A cysteine sits among the loops of our target, with a valine on one side and a leucine and two prolines on the other. The target is a DsbD family protein-disulfide reductase from Actinomycetes, or possibly one domain of it, and we are comparing variants of an 86-residue minibinder modelled against those loops. Every structure and every effect on binding here is a computer prediction rather than a measurement.

Here is the target: MRWTVLLLATFLTGCGPGQSPATARFTAGDVDVSIAATADMVKVTFRPTRPGFHIYSLDLPPGGLGIPTRVGVRAGLKATGAPSANKAERQLDLPPLGEKLAVYPDGPVTVSLPVQRTDGTAQIVVSYGACSRSVCLPPVIDRTTTMPLPA

And here is the starting binder: QFKSFKLKLENLDPNEPEISDIEAIAELVRDFLEEKGLDVEVSGDKEEKEINIKIPKDQDLSGLILAELGERLKENFGVIFDLPLQ

Folding the sequences together gives this model.
């Protein structure tokens, strides 16, 4: 009897829970927000629900009509670096006001935040808003999502 | 010496077409903006479903103020708004 076959069968017992990110989704301020969190990264995708709307830049100066996009953590994770967006910012002209806003191109934008796990449940906090050339929406400030993290 | 803003209102419930409390909404908006230190003139327009706001040119409606106002209107009246740019 060659017991080498039993050793091959034991590798199946090493399959633990999946390494898939924890996910959450909500819609607020006419933006669909998708959150994917792992032990080392938080990714938040902001998807305006109306065509022609732009998410504000991470680097938009505060105090004006819009607010800078923010992705942060309050519990269960610790930020280990700065947030970054998967798109370059552009200037949105607001001809009625004669002003420009730092925004991303229209459509979805993903912000990534490198993190380190500190507990089994995370609190992820976002602030965001959207504006077109002719309409601005009220921003969402400090929206908290509580998520269990994968092991 | 004033800037004008319009809040275009709609009910959170899509089956409710009317804005029934326009004067109460305008009063809340006025009181809230005054609490934030703004020297405002605020009026309601029931037919257009709008709140008209005038502020001195040296004052501003910030995104932070608009976000908090949006939550207050939703909580107290079940209404939301857009800010059309003029």
């Amino acid at each position: 009897m060659r017991w080498t076959v039993l050793l091959l069968a034991t590798f199946l017992t090493g399959c633990g829970p999946g390494q898939s990110p924890a996910t959450a989704r909500f819609t607020a301020g006419d933006v669909d927000v998708s959150i994917a969190a792992t032990a080392d990264m938080v990714k938040v995708t902001f998807r305006p629900t109306r065509p022609g709307f732009h998410i504000y830049s991470l680097d938009l100066p505060p105090g004006g009509l819009g607010i800078p996009t923010r992705v942060g953590v309050r519990a269960g994770l610790k930020a280990t670096g700065a947030p970054s967006a998967n798109k370059a910012e552009r200037q949105l002209d607001l001809p009625p006001l004669g002003e420009k806003l730092a925004v991303y191109p229209d459509g979805p934008v993903t912000v990534s935040l490198p993190v380190q796990r500190t507990d089994g449940t995370a609190q992820i906090v976002v602030s965001y808003g959207a504006c077109s050339r002719s309409v601005c929406l009220p921003p969402v400030i400090d929206r908290t999502t509580t998520m269990p993290l994968p092991a | 010496q004033f800037k004008s803003f319009k809040l275009k209102l709609e009910n959170l419930d899509p089956n409710e077409p009317e804005i029934s409390d326009i004067e109460a909404i305008a009063e809340l908006v006025r009181d809230f903006l005054e609490e934030k230190g703004l020297d405002v003139e605020v009026s309601g327009d029931k037919e257009e479903k709008e709140i008209n706001i005038k502020i001195p040119k040296d004052q501003d409606l910030s995104g932070l103020i608009l976000a908090e106002l949006g939550e207050r209107l939703k909580e107290n009246f079940g209404v939301i708004f857009d800010l059309p740019l003029q």

The binder presents its second helix and fourth strand to the site. Each trial makes a substitution in the working design, meaning the best variant so far.

## Trial 1: G63M

We begin in the binder's second helix, where Gly63 hydrogen-bonds, backbone to backbone, with the target's Gly64 and Leu65. With methionine here, the variant is a far poorer predicted binder. It can no longer be placed reliably on the target, so we have no new contacts to inspect. Probably the backbones approach too closely to leave room for a side chain.

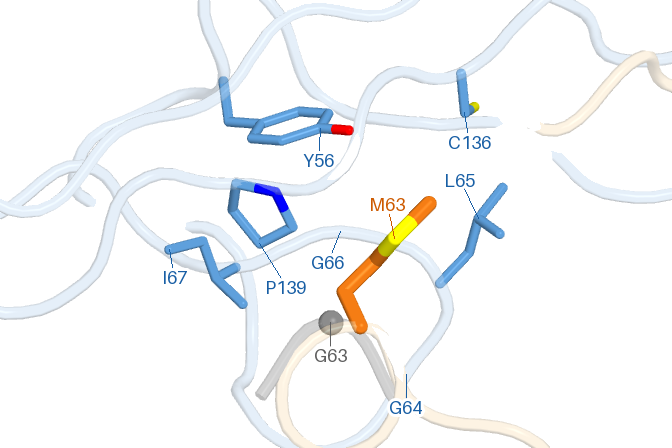
G63M is shown near target Gly64, Leu65 and Gly66, with the old residue in gray, the new in orange and the target's residues in blue. Only one of the repeated predictions is pictured each time, with dashes for its possible hydrogen bonds; some don't hold up in repeat predictions, and the text doesn't count them.

## Trial 2: L85M

On the binder's fourth strand, Leu85 rests against target Leu94, Pro96, Leu97, Ser134 and Cys136, and bonds to the backbone of Ser134. Substituting methionine gives a poorer predicted binder. Yet Met85 keeps all those contacts and adds target Leu65 and Val135. The contacts don't explain the loss, though a more flexible side chain may cost more to hold in place.

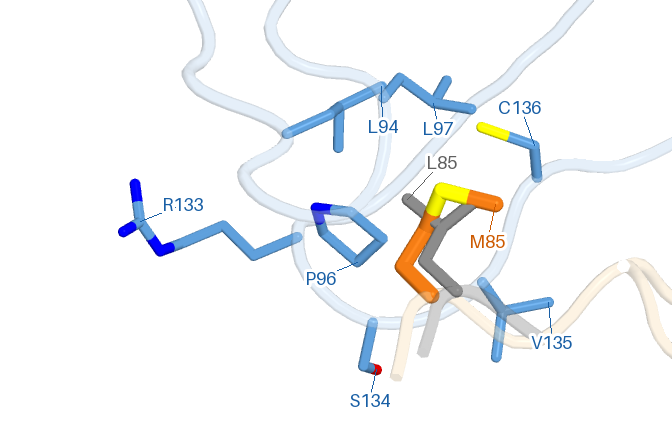
L85M appears with target Leu94, Pro96, Leu97 and Arg133 through Cys136.

## Trial 3: F81M

Earlier in that strand, the binder's Phe81 lies against target Pro138. Change it to methionine, and we have a much poorer predicted binder. Met81 still touches Pro138, and binder Leu85 even gains target Val135. Nothing in these contacts accounts for the drop; perhaps a flexible, unbranched side chain supports the strand less well.

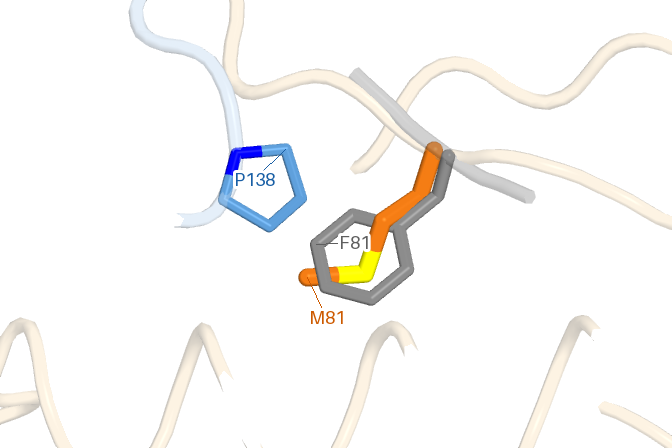
F81M is drawn beside target Pro138.

## Trial 4: L83G

Now we come to the cysteine. Binder Leu83 nestles against target Leu65 and Cys136, and hydrogen-bonds to the cysteine's backbone. The glycine variant is a far poorer predicted binder, with no dependable bound arrangement. Glycine could in principle make the same backbone bond, so the likely causes are lost hydrophobic packing and a looser strand.

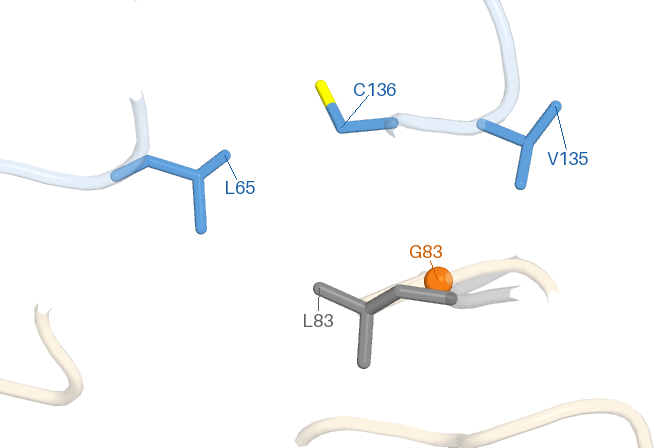
L83G is seen with target Leu65, Val135 and Cys136.

## Trial 5: L66A

Back on the helix, binder Leu66 only grazes target Leu65, Pro138 and Pro139. Shortening it to alanine produces a much poorer predicted binder, whose position on the target is uncertain. Such light contact hardly explains this. The leucine may instead brace the binder's own fold, holding helix and strand in place.

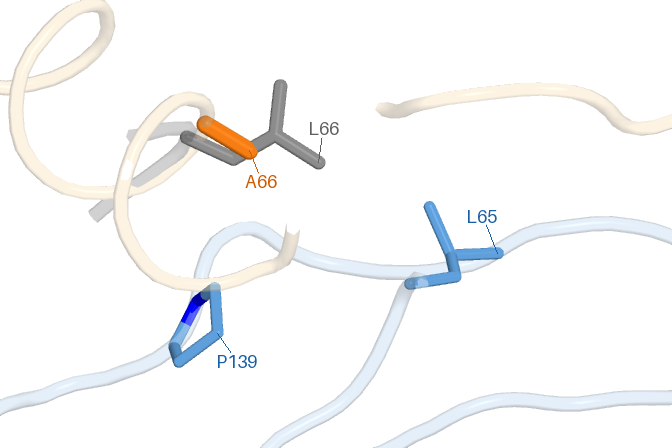
L66A is shown alongside target Leu65 and Pro139.

## Trial 6: D82F

The binder's Asp82, on the fourth strand, forms a salt bridge with target Arg50 and touches Val135. Phenylalanine in its place makes a far poorer predicted binder. The ring lies against target Arg50, Val135 and Leu137, but has no charge to offer the arginine. Added packing seems a poor exchange for the salt bridge.

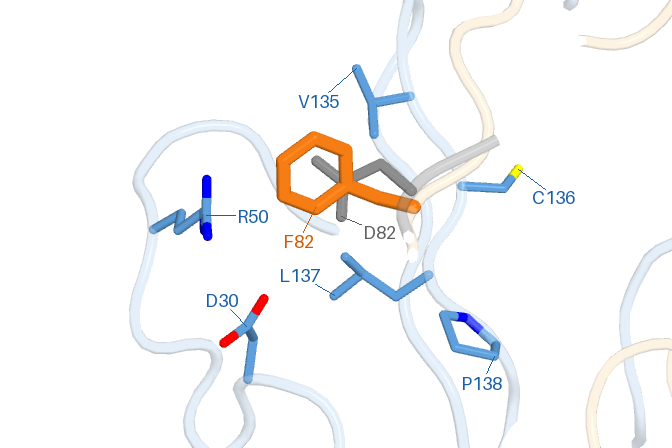
D82F sits among target Asp30, Arg50 and Val135 through Pro138.

## Trial 7: I80K

Ile80, on the same binder strand, has no lasting contact with the target. When it becomes lysine, the result is a better predicted binder. Lys80 forms a salt bridge with target Asp30, and the gain probably comes from its long, positive side chain reaching a charge that isoleucine cannot use. We carry I80K forward in the working design.

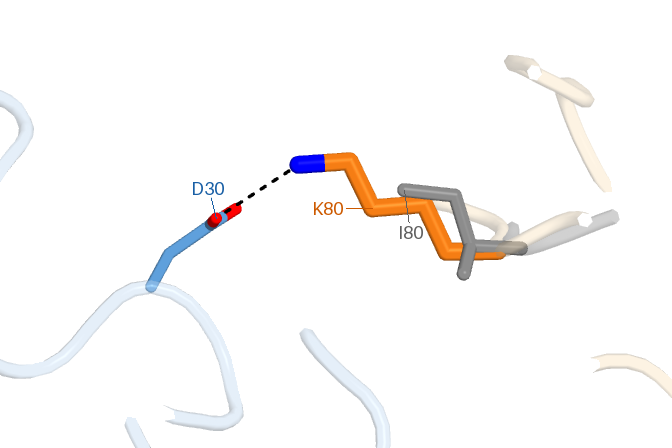
I80K is pictured with target Asp30.

## Trial 8: P84I

Further along the strand, binder Pro84 just brushes target Ser134 and Val135. The isoleucine variant is a better predicted binder. Ile84 settles against Val135; elsewhere, binder Phe5 gains target Leu97, while binder Leu85 loses target Cys136. Proline restricts the backbone and lacks an amide hydrogen, so replacing it may allow a more regular strand. The working design now carries I80K/P84I.

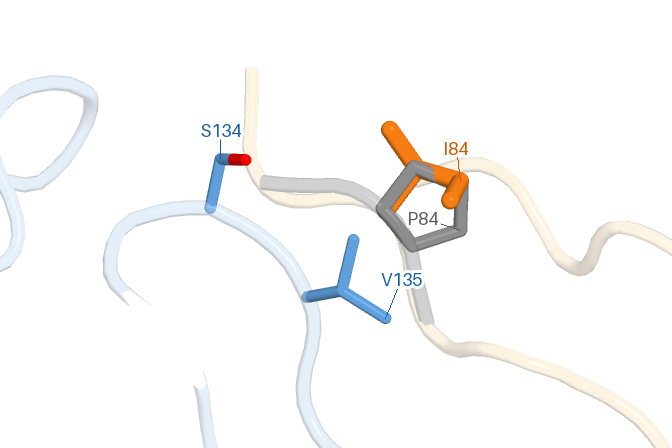
P84I appears next to target Ser134 and Val135.

## Trial 9: S62T

In the loop before the binder's second helix, Ser62 lightly touches the target's Gly63, Gly64 and Leu65. Threonine leaves predicted binding about where it was. Thr62 sits more closely against target Gly63, but a glycine presumably offers the extra methyl group little to gain. We keep serine.

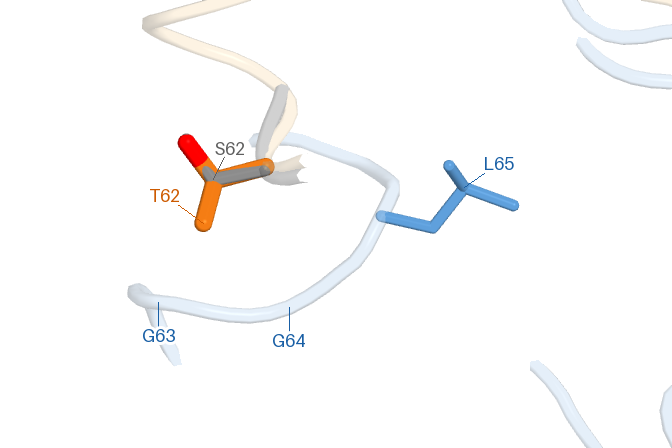
S62T is drawn with target Gly63, Gly64 and Leu65.

## Trial 10: L85P

Binder Leu85 now contacts target Leu65, Leu94, Pro96, Leu97 and Ser134, still with its backbone bond to Ser134. With proline, the variant is a comparable predicted binder. Pro85 retains only Pro96 and Leu97, the backbone bond disappears, and binder Ile84 loses target Val135. The contacts alone would suggest a penalty, which the rigid, nonpolar ring may offset. Leucine stays.

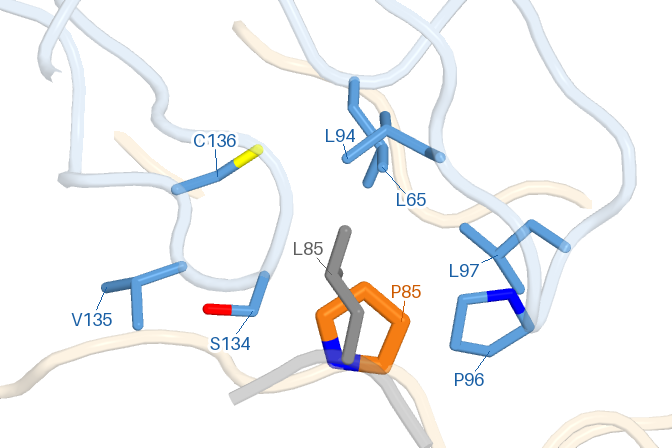
L85P is shown with target Leu65, Leu94, Pro96, Leu97 and Ser134.

## Trial 11: I84Y

Next, tyrosine replaces binder Ile84, which leans on target Val135. This is neither a better nor a poorer predicted binder. Tyr84 meets the same valine, suggesting that there is room for a ring but no reward for its size. The working design keeps isoleucine.

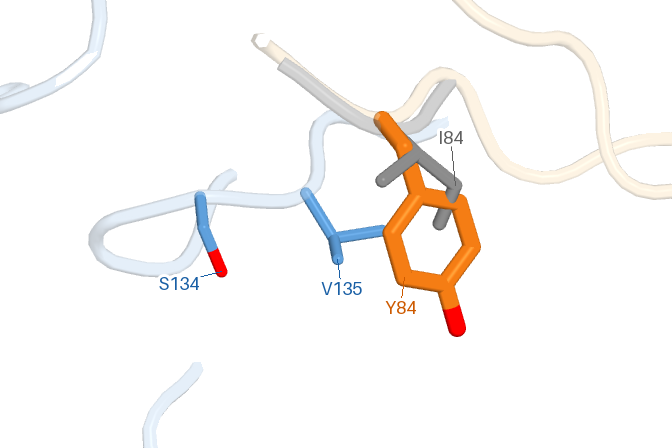
I84Y is seen beside target Ser134 and Val135.

## Trial 12: D82Y

We return to binder Asp82, which pairs with target Arg50, touches Val135 and lies near Asp30, another negative charge. The tyrosine substitution yields a poorer predicted binder. Tyr82 rests against target Asp30 and Leu137, removing both the like-charge encounter and the salt bridge. As with phenylalanine, losing the arginine pairing appears to outweigh whatever the ring provides.

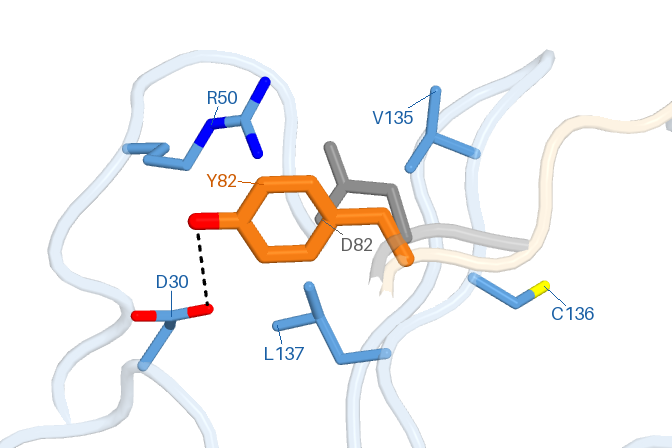
D82Y appears among target Asp30, Arg50, Val135 and Leu137.

## Trial 13: Q86V

At the binder's C-terminus, Gln86 makes only glancing contact with target Pro96. Valine gives about as good a predicted binder, and it too merely skims the proline. This position probably lies too far toward the edge of the interface to matter much, and glutamine remains.

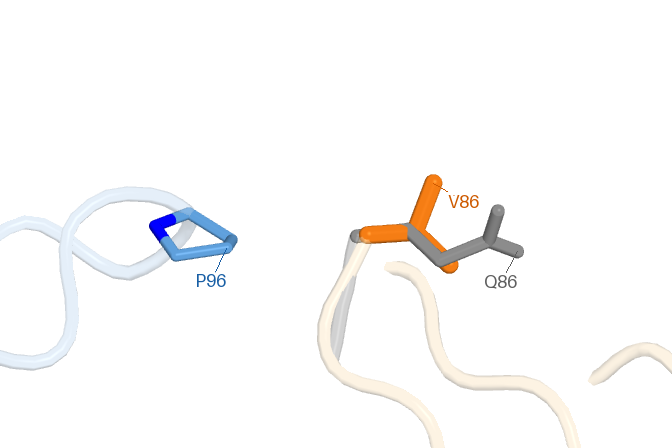
Q86V is pictured near target Pro96.

## Trial 14: I84V

Here binder Ile84, in contact with target Val135, is shortened to valine. Predicted binding is essentially unchanged, although Val84 only brushes target Ser134 and Val135, much as proline did. That suggests the earlier gain owes more to replacing proline with a residue suited to a strand than to packing against Val135. We stay with isoleucine.

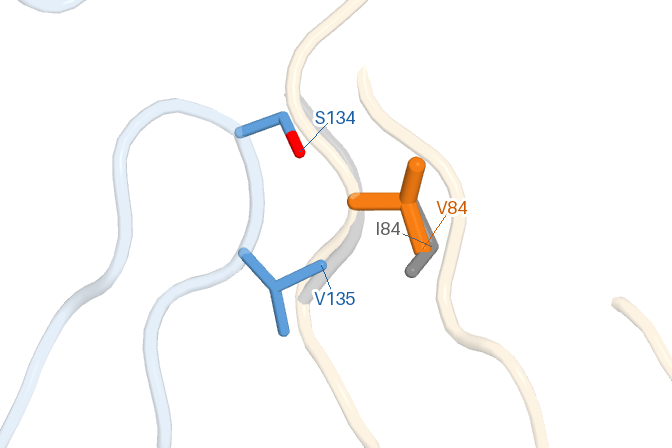
I84V is drawn alongside target Ser134 and Val135.

## Trial 15: A67Y

On the binder's second helix, Ala67 fits against target Pro139 and Ile141. Enlarging it to tyrosine makes a similarly good predicted binder. Tyr67 keeps those partners, but binder Leu64 loses Ile141, and binder Lys80 loses its salt bridge to target Asp30. The ring's larger surface may compensate for those losses. Alanine is retained.

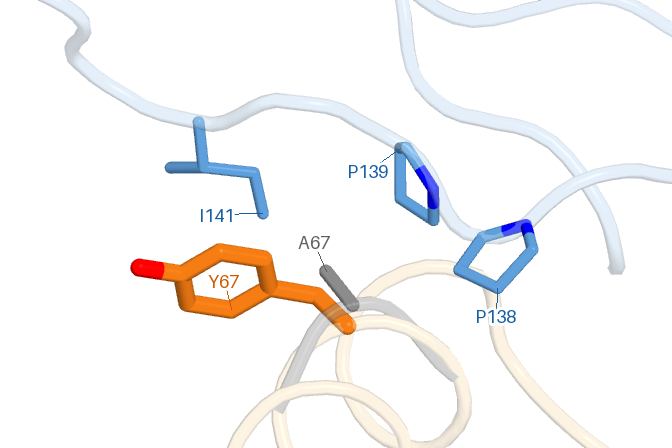
A67Y is shown with target Pro138, Pro139 and Ile141.

## Trial 16: L85S

Serine now replaces binder Leu85, which touches target Leu65, Leu94, Pro96 and Leu97 and both contacts and hydrogen-bonds to Ser134. The variant is a poorer predicted binder. Ser85 holds on to Leu97 alone, the backbone bond goes, and binder Ile84 loses target Val135. A small polar residue likely suits this greasy patch badly, offering neither leucine's bulk nor proline's rigidity.

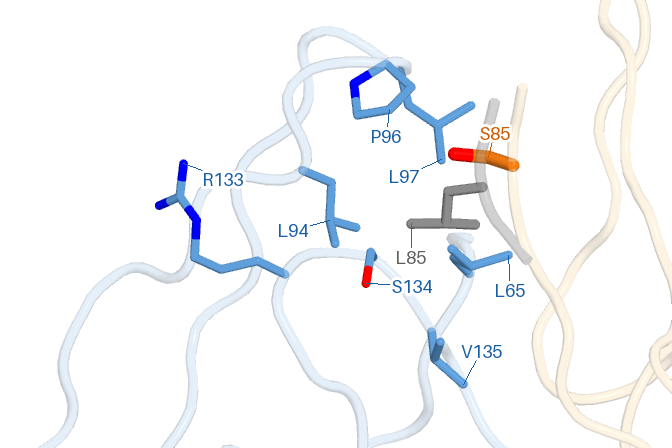
L85S appears with target Leu65, Leu94, Pro96, Leu97 and Ser134.

## Trial 17: F81V

Binder Phe81, lying against target Pro138, becomes valine. The two variants are about equal as predicted binders, so phenylalanine stays. Val81 maintains the contact, while binder Leu66 now packs against target Pro138 and Pro139. An aromatic ring thus seems dispensable. Valine's preference for strands may explain why it fares differently from methionine, though methionine was tried before I80K/P84I was in place.

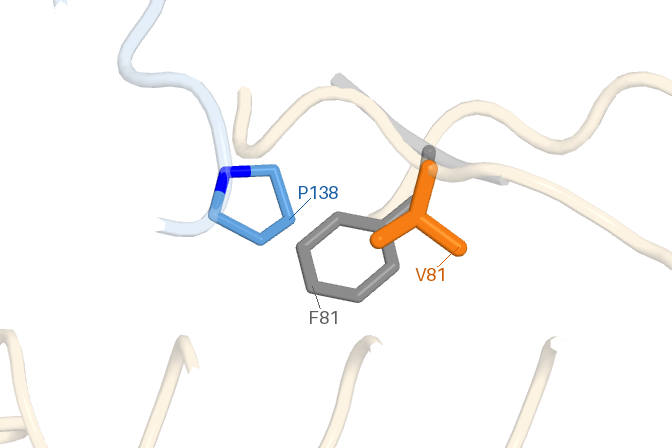
F81V is seen next to target Pro138.

## What this target wants

The best design overall carries I80K/P84I. It is a far better predicted binder than the start, and its interface is modelled with confidence.

Its sequence is: QFKSFKLKLENLDPNEPEISDIEAIAELVRDFLEEKGLDVEVSGDKEEKEINIKIPKDQDLSGLILAELGERLKENFGVKFDLILQ

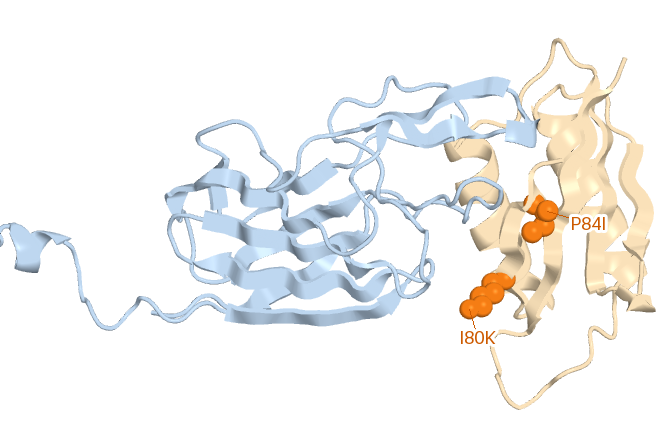
The whole final complex shows the target in pale blue, the binder in pale orange and the I80K/P84I side chains as orange spheres.

The predictions favor a binder that meets the target's loops backbone to backbone. On the binder's helix, that means glycine at 63, close to target Gly64 and Leu65, and leucine rather than alanine at 66. Binder Leu64 and Ala67 cover the nearby surface around target Ile141, with tyrosine also tolerated at 67.

Along the binder's strand, they favor complementary charges: lysine at 80 for target Asp30, and aspartate at 82 for target Arg50. Nonpolar side chains complete the strand's interface, with phenylalanine or valine at 81 against target Pro138, leucine at 83 against target Cys136, and leucine or proline at 85 against target Pro96 and Leu97. Isoleucine, valine and tyrosine serve about equally at 84.

For predicted binding, the things to avoid in the binder are bulk at 63, cutting back the leucines at 66 and 83, an aromatic ring at 82, proline at 84, methionine at 81 or 85, and serine at 85. Touching more of this target does not by itself make a better predicted binder; the predictions favor matched charges and residues likely to hold the backbone in shape.